# Shaping a minibinder for a DUF3800 domain-containing protein

The surface covered by this binder, on a DUF3800 domain-containing protein from Acetobacteraceae, is a stretch of helices and adjoining loops where aliphatic and aromatic side chains lie among charged ones. All structures and binding effects described here were computed, and none was measured.

Target sequence: MDVLLLSDNTPFRARDIFPLDESGVNGAVFYTGDAALLKGLAHEAMQRVGRNLKWGETGPLLLTRLLRDERNRPRLSPQAMFCPIAHGDIHKLLLPEFRDECSETCRTAITVHLINNILVRMGYWKNVAPPKGSFLHERLAACNALGYFAATYPEDVMRRLVENFNFRRNGKALGIKSIVREAIPSIGRTYRNYYPRQI

Starting binder: MRRDRDDIEDDSREDLRDTFKDIFEEYEDNGFSEEDALLQIIDQLIIPLALLESVGKQTGNPEYGDLGRYVVRLLILAIRLLFRSR

In silico complex, binder last:
Amino acid sequence: MDVLLLSDNTPFRARDIFPLDESGVNGAVFYTGDAALLKGLAHEAMQRVGRNLKWGETGPLLLTRLLRDERNRPRLSPQAMFCPIAHGDIHKLLLPEFRDECSETCRTAITVHLINNILVRMGYWKNVAPPKGSFLHERLAACNALGYFAATYPEDVMRRLVENFNFRRNGKALGIKSIVREAIPSIGRTYRNYYPRQI
Amino acid sequence: MRRDRDDIEDDSREDLRDTFKDIFEEYEDNGFSEEDALLQIIDQLIIPLALLESVGKQTGNPEYGDLGRYVVRLLILAIRLLFRSR
């Protein structure tokens, strides 16, 4: 799940929707009822068929280039409306201590974009719901979406996931004492839980 | 060709051993000592182990036990290598 609806206001009102993020027009969600604009997008895509293009260059970059014209500025949505949580702050969606901060940042937002590549780099298991009390958990509960998850992250496990991700980004390593303190009990608990017939 | 649970686990262990070797060599190529590379790999394995414990309890699904067993074997291998390198 890459985008979560936060408001009863639909993104498909009678107006065009082309959300901005830090890099330009975000292509994860957009809408237009302008047939001429859609035909223009299709024409630009067709003009590029058979050319030596990088695979994947035709989404956000194409949208940003085609909407660069000043006449298209009213079609653009500010980042706070559809992409309120920045890439560096995605972890705040997942931890209860950031719930109120996330609620304020998203107060006027219609969606929140989850930035799938950050979740993948964290090692987040998408079939497991965020910890109870986190902003994302509460929003999924409000949407009756928790039933799609096999389980719920314990808060302490999520906190370790976020901390490990931050250590990896900062090039930090664990020492031998940290390994013994954490790994051996984890092994023991796993064996108790999954190998009950060890005789 | 016959495949059962033991065959799938054996293939998965082989693949993960190859991945483990590739990750270890990448860390060494970037100037990490053997000890530091092993510590990074062990740190990366502890978190999914803790998650599997919780998810297995929450769901009662034995497949999480199978995956936990696999992660435990990798973690033990990495720890054994760490103590040998000292």

The 86-residue binder had three helices. Helix 2 ran from the target's L174 and I179, past R160 and N164, to W125 and Y153, while helix 3 met I176, I187 and Y195. Throughout, residues numbered above 86 belong to the target, and all others to the binder. Each mutant was made from the best design so far, called the baseline, and compared with it.

## 1. S54K+Q58Y+Y64I

In helix 2, S54 rested against the target's P154, and Q58 touched A151 and hydrogen-bonded to the T152 backbone. Y64, in helix 3, grazed N127, A150 and Y194. The mutant was predicted to bind far more weakly, and no reliable complex emerged. Larger side chains at 54 and 58 may have crowded the target loop, but the three effects could not be separated.

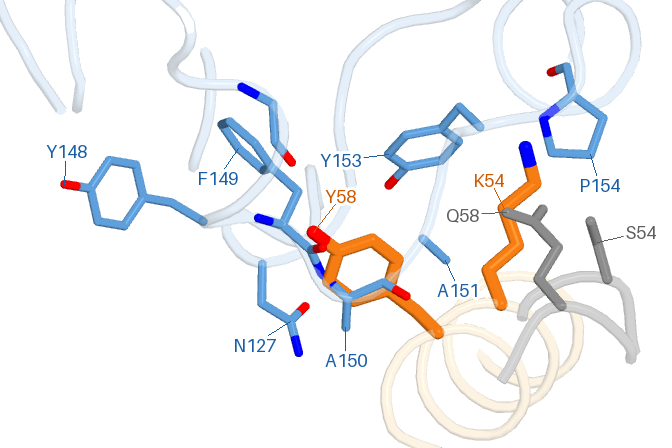
S54K and Q58Y laid onto the baseline pose near A151, Y153 and P154, with old side chains gray, new ones orange and target residues blue. These views use one predicted model apiece and draw its polar contacts as dashes; the text goes by what most predictions agree on, which may be fewer bonds.

## 2. Q44Y+L49V+L67M

Q44 and L49, in helix 2, contacted R168 and the S186/T190 pair, respectively; L67, in helix 3, had no regular partner. Predicted binding was about the same, so the baseline stayed. The binder adopted a different pose, with Y44 against V180, A183 and I184, M67 against T190, Y191, Y194 and Y195, and V49 disengaged. The new nonpolar contacts may simply have offset those given up.

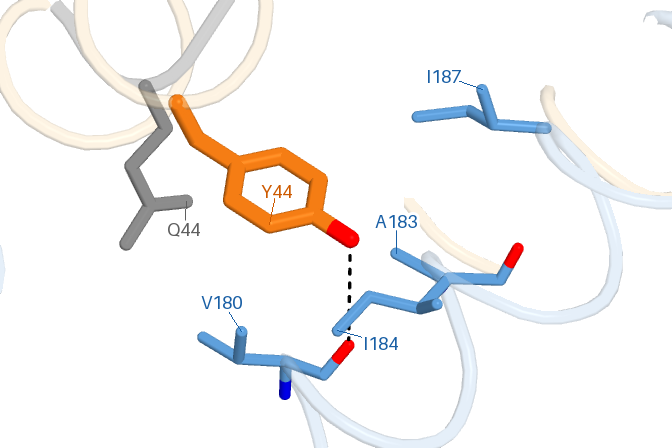
Q44Y near the target's V180, A183 and I184, with the old binder laid onto the new pose.

## 3. L39F+L49Y+V55A

Along helix 2, L39 nestled against L174, G175, I176 and I179, L49 against S186 and T190, and V55 against A151. Much weaker binding was predicted, and the binder could not be placed with confidence. Two bulky rings may have fitted poorly, or alanine may have been too short to reach A151.

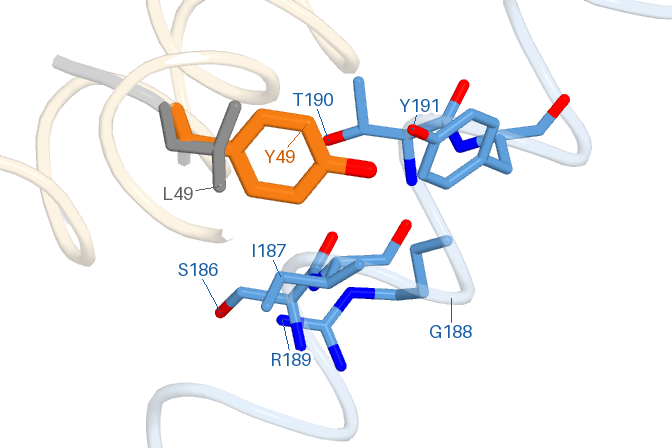
L49Y laid onto the baseline pose beside the target's S186, R189 and T190.

## 4. L51Y

L51, in helix 2, sat among the target's W125, V128 and Y153. This single mutation was predicted to make binding far weaker and left no dependable pose. The hydrophobic niche probably suited leucine but could not accommodate a longer, rigid ring with a polar hydroxyl.

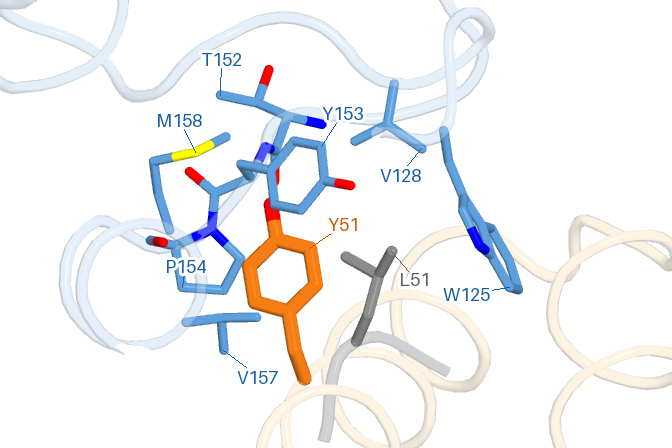
L51Y laid onto the baseline pose among the target's W125, V128 and Y153.

## 5. R86S

The binder's last residue, R86, only brushed I176. With serine there, predicted binding was essentially unchanged, and the mutation was not kept. S86 had no lasting target contact. Elsewhere, D43 gained a salt bridge to R160 and contact with I179, F83 reached V180, and L39 lost L174, with no net benefit.

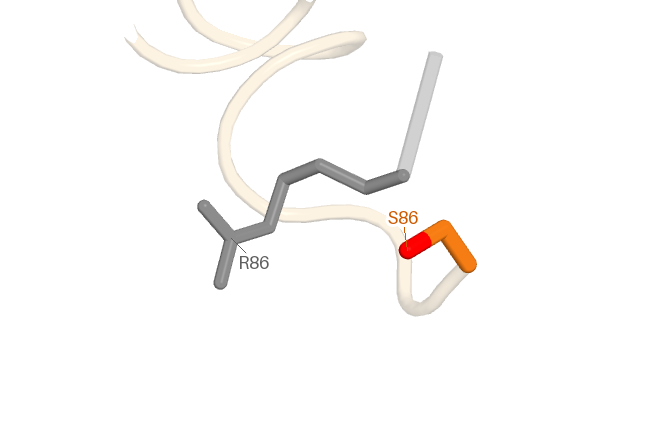
R86S, with the old binder laid onto the new pose and no target residue near enough to draw.

## 6. I46L

I46, midway along helix 2, lay against E182 and A183. The mutant was predicted to bind more tightly and became the baseline. Leucine kept the same partners, while D43 gained contact with I179 and Q44 lost R168. These contacts did not clearly explain the gain; leucine, which branches farther from the backbone, may have favored the helix or fitted the surface better.

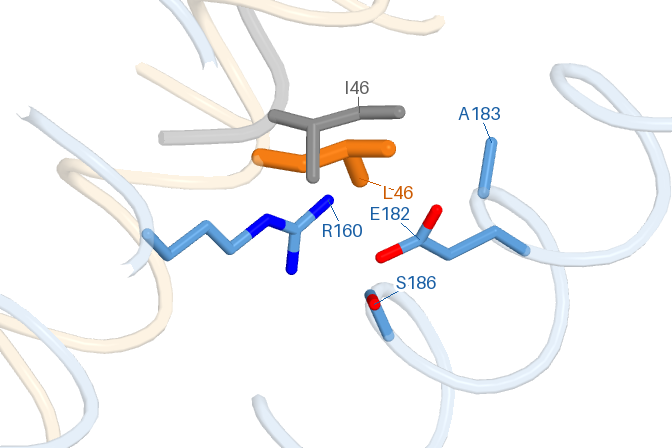
I46L beside the target's R160, E182, A183 and S186.

## 7. L75I

L75, in helix 3, leaned on the target's I187. Exchanging it for its isomer made no appreciable difference to predicted binding, and leucine was retained. I75 only skimmed I187, and E53 stopped resting against N193, suggesting that neither contact needed to be close.

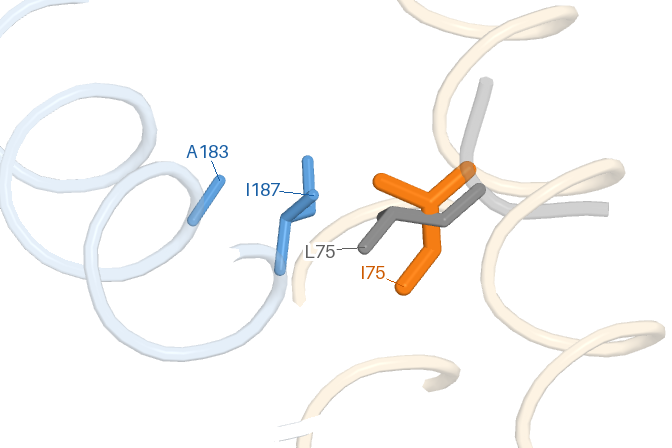
L75I near the target's A183 and I187.

## 8. R3E

R3, in the binder's N-terminal loop, had no consistent contact with the target. The charge reversal left predicted binding about where it was and was not adopted. E3 found no partner either, so this position was probably too remote to matter.

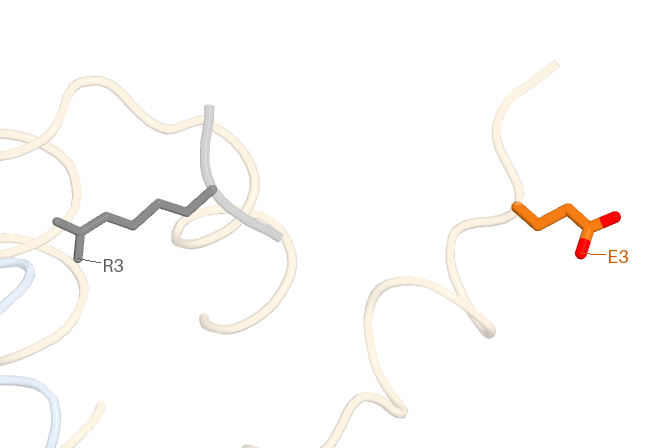
R3E, with the old binder laid onto the new pose and no target residue within drawing range.

## 9. D43N+L46I+L75I

In the baseline, helix 2 residue D43 formed a salt bridge with R160, hydrogen-bonded to N164 and touched L174 and I179, although it also lay near the like-charged E182. L46 contacted E182 and A183, and L75 contacted I187. This combination was predicted to bind more weakly.

N43 kept the nonpolar contacts but lost both polar bonds, I46 kept the same partners, and I75 again skimmed I187. Losing the salt bridge plausibly hurt, but L46I also undid an earlier gain, so D43N could not be assigned the blame.

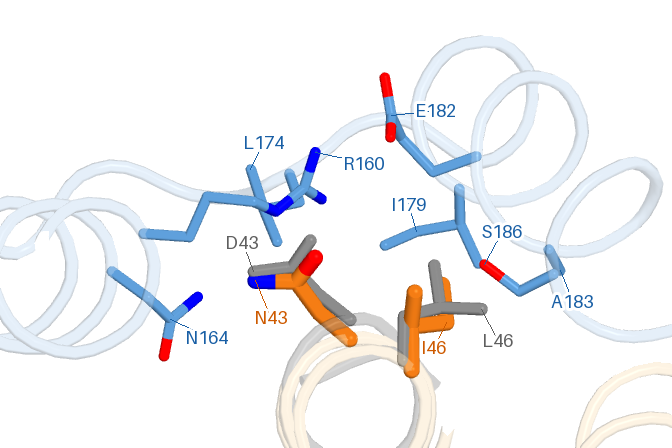
L46I and D43N near the target's R160, N164, E182 and A183.

## 10. S12F

S12, in helix 1, touched the target's W125. The mutant was predicted to bind far more tightly and was carried forward. F12 met the same tryptophan, probably burying much more of its ring than a small, polar serine could.

The interface also spread: T19 and Y27 gained hydrogen bonds to the backbones of V120 and K172, respectively, and F32 reached K172, while the P48 contact with W125 and the E53 contact with N193 loosened. The phenylalanine may thus have helped seat helix 1 along the target.

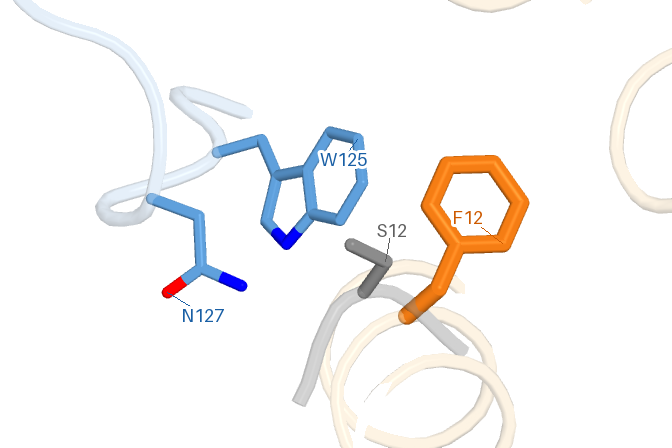
S12F beside the target's W125 and N127.

## 11. N30F+E53K+G65E

N30, in helix 1, had no stable partner. E53, in helix 2, hydrogen-bonded to N193 and made a backbone hydrogen bond with Y194, which G65 in helix 3 touched lightly. Tighter binding was predicted, and all three mutations entered the baseline.

F30 lay against R169 and G171, K53 kept only the backbone bond, and E65 still just grazed Y194. The new aromatic contact was a plausible source of the gain, as was replacing a flexible glycine within a helix, but no mutation was tested alone.

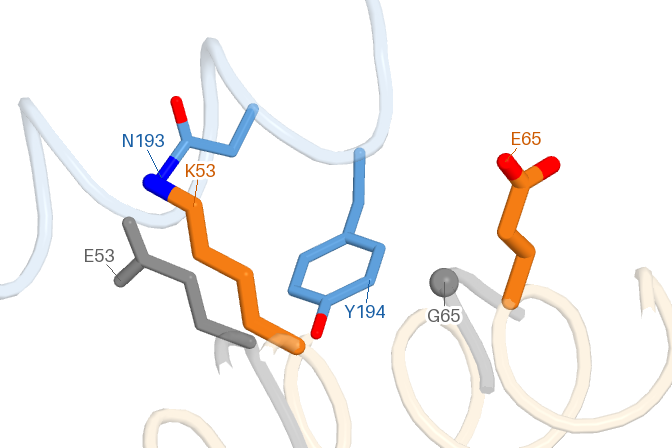
E53K and G65E near the target's N193 and Y194.

## 12. R86M

By this stage, the terminal R86 rested against I176. The methionine mutant was predicted to bind about as tightly, and arginine stayed. M86 preserved the contact. Together with the serine mutant, this suggested that neither charge nor length mattered much here.

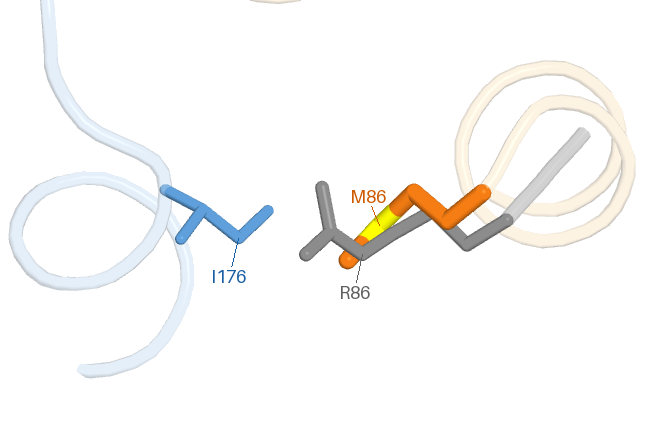
R86M beside the target's I176.

## 13. V72G

V72, in helix 3, now sat against Y194. Removing its side chain was predicted to weaken binding greatly. G72 made no persistent contact, and the binder shifted to another pose. Glycine probably both removed hydrophobic support and destabilized the helix.

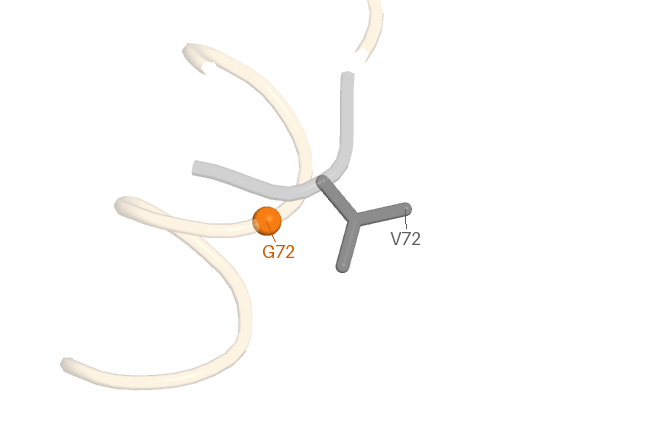
V72G, with the old binder laid onto the new pose and no target residue close enough to show.

## 14. F32W

F32, in the loop after helix 1, covered the target's G171, K172 and A173. With the larger ring, the binder was predicted to bind more weakly. W32 touched R168 and G171 instead, and Y27 lost its contacts with R168 and A173 and its hydrogen bond to the K172 backbone. Q40 took up that bond and reached L174, and D15 met W125, but these gains apparently fell short. Tryptophan seemed to have displaced the neighboring tyrosine.

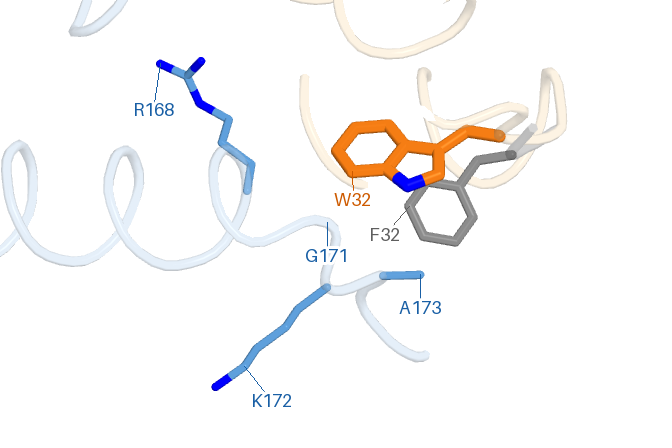
F32W beside the target's R168, G171, K172 and A173.

## 15. F30L+L46W+L49M

F30, in helix 1, lay against R169 and G171, while L46 and L49, in helix 2, contacted A183 and T190, respectively. The prediction was for weaker binding, so the baseline stood.

L30 retained only a faint contact with G171, W46 met R160 and S186 instead of A183, and M49 kept T190 and added a backbone hydrogen bond with Y194. T19 lost its bond to V120, and D22 lost R121. A looser hold by helix 1 or excess bulk at 46 could each account for the decline.

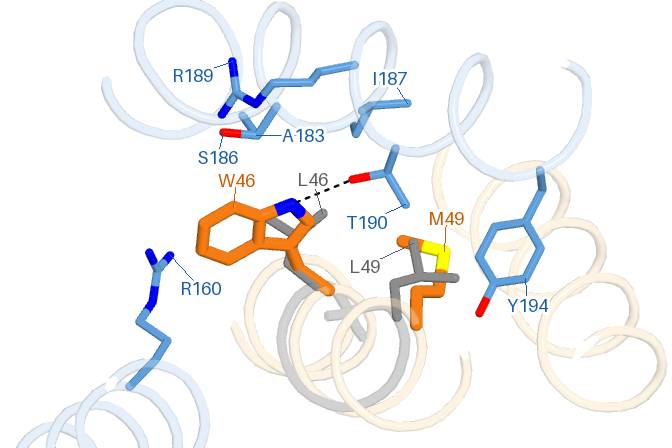
L46W and L49M near the target's R160, A183, S186 and T190.

## The final design and the target's preferences

The best design was mutant 11, carrying S12F+N30F+I46L+E53K+G65E. It was predicted to bind far more tightly than the starting binder, through a confidently modelled interface involving all three helices.

Final binder: MRRDRDDIEDDFREDLRDTFKDIFEEYEDFGFSEEDALLQIIDQLLIPLALLKSVGKQTGNPEYEDLGRYVVRLLILAIRLLFRSR

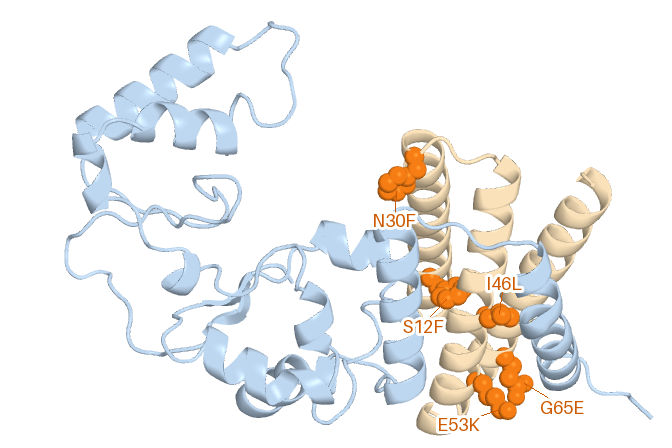
The final complex, with the target pale blue, the binder pale orange and side chains that differ from the start as orange spheres.

The predictions favored covering the target's W125 with nonpolar side chains of the right size: phenylalanine at binder position 12, and leucine rather than tyrosine at 51. They also preferred leucine to isoleucine at 46, against A183, and valine to glycine at 72, against Y194. Along the G171 to A173 loop, they favored F32 over tryptophan, with Y27 alongside.

Support for F30, and for an acidic residue at 43 facing R160 and N164, came only from combined mutations and was less certain. Binder E26 also formed salt bridges with R121 and R168 in the final model, but was never varied. Positions 3 and 86 were indifferent to the changes tried, and 75 accepted either isomer.

Overall, the predictions favored adding aromatic contact from helix 1 while keeping the close fit of helix 2, and avoiding larger rings at 32 and 51 or glycine at 72.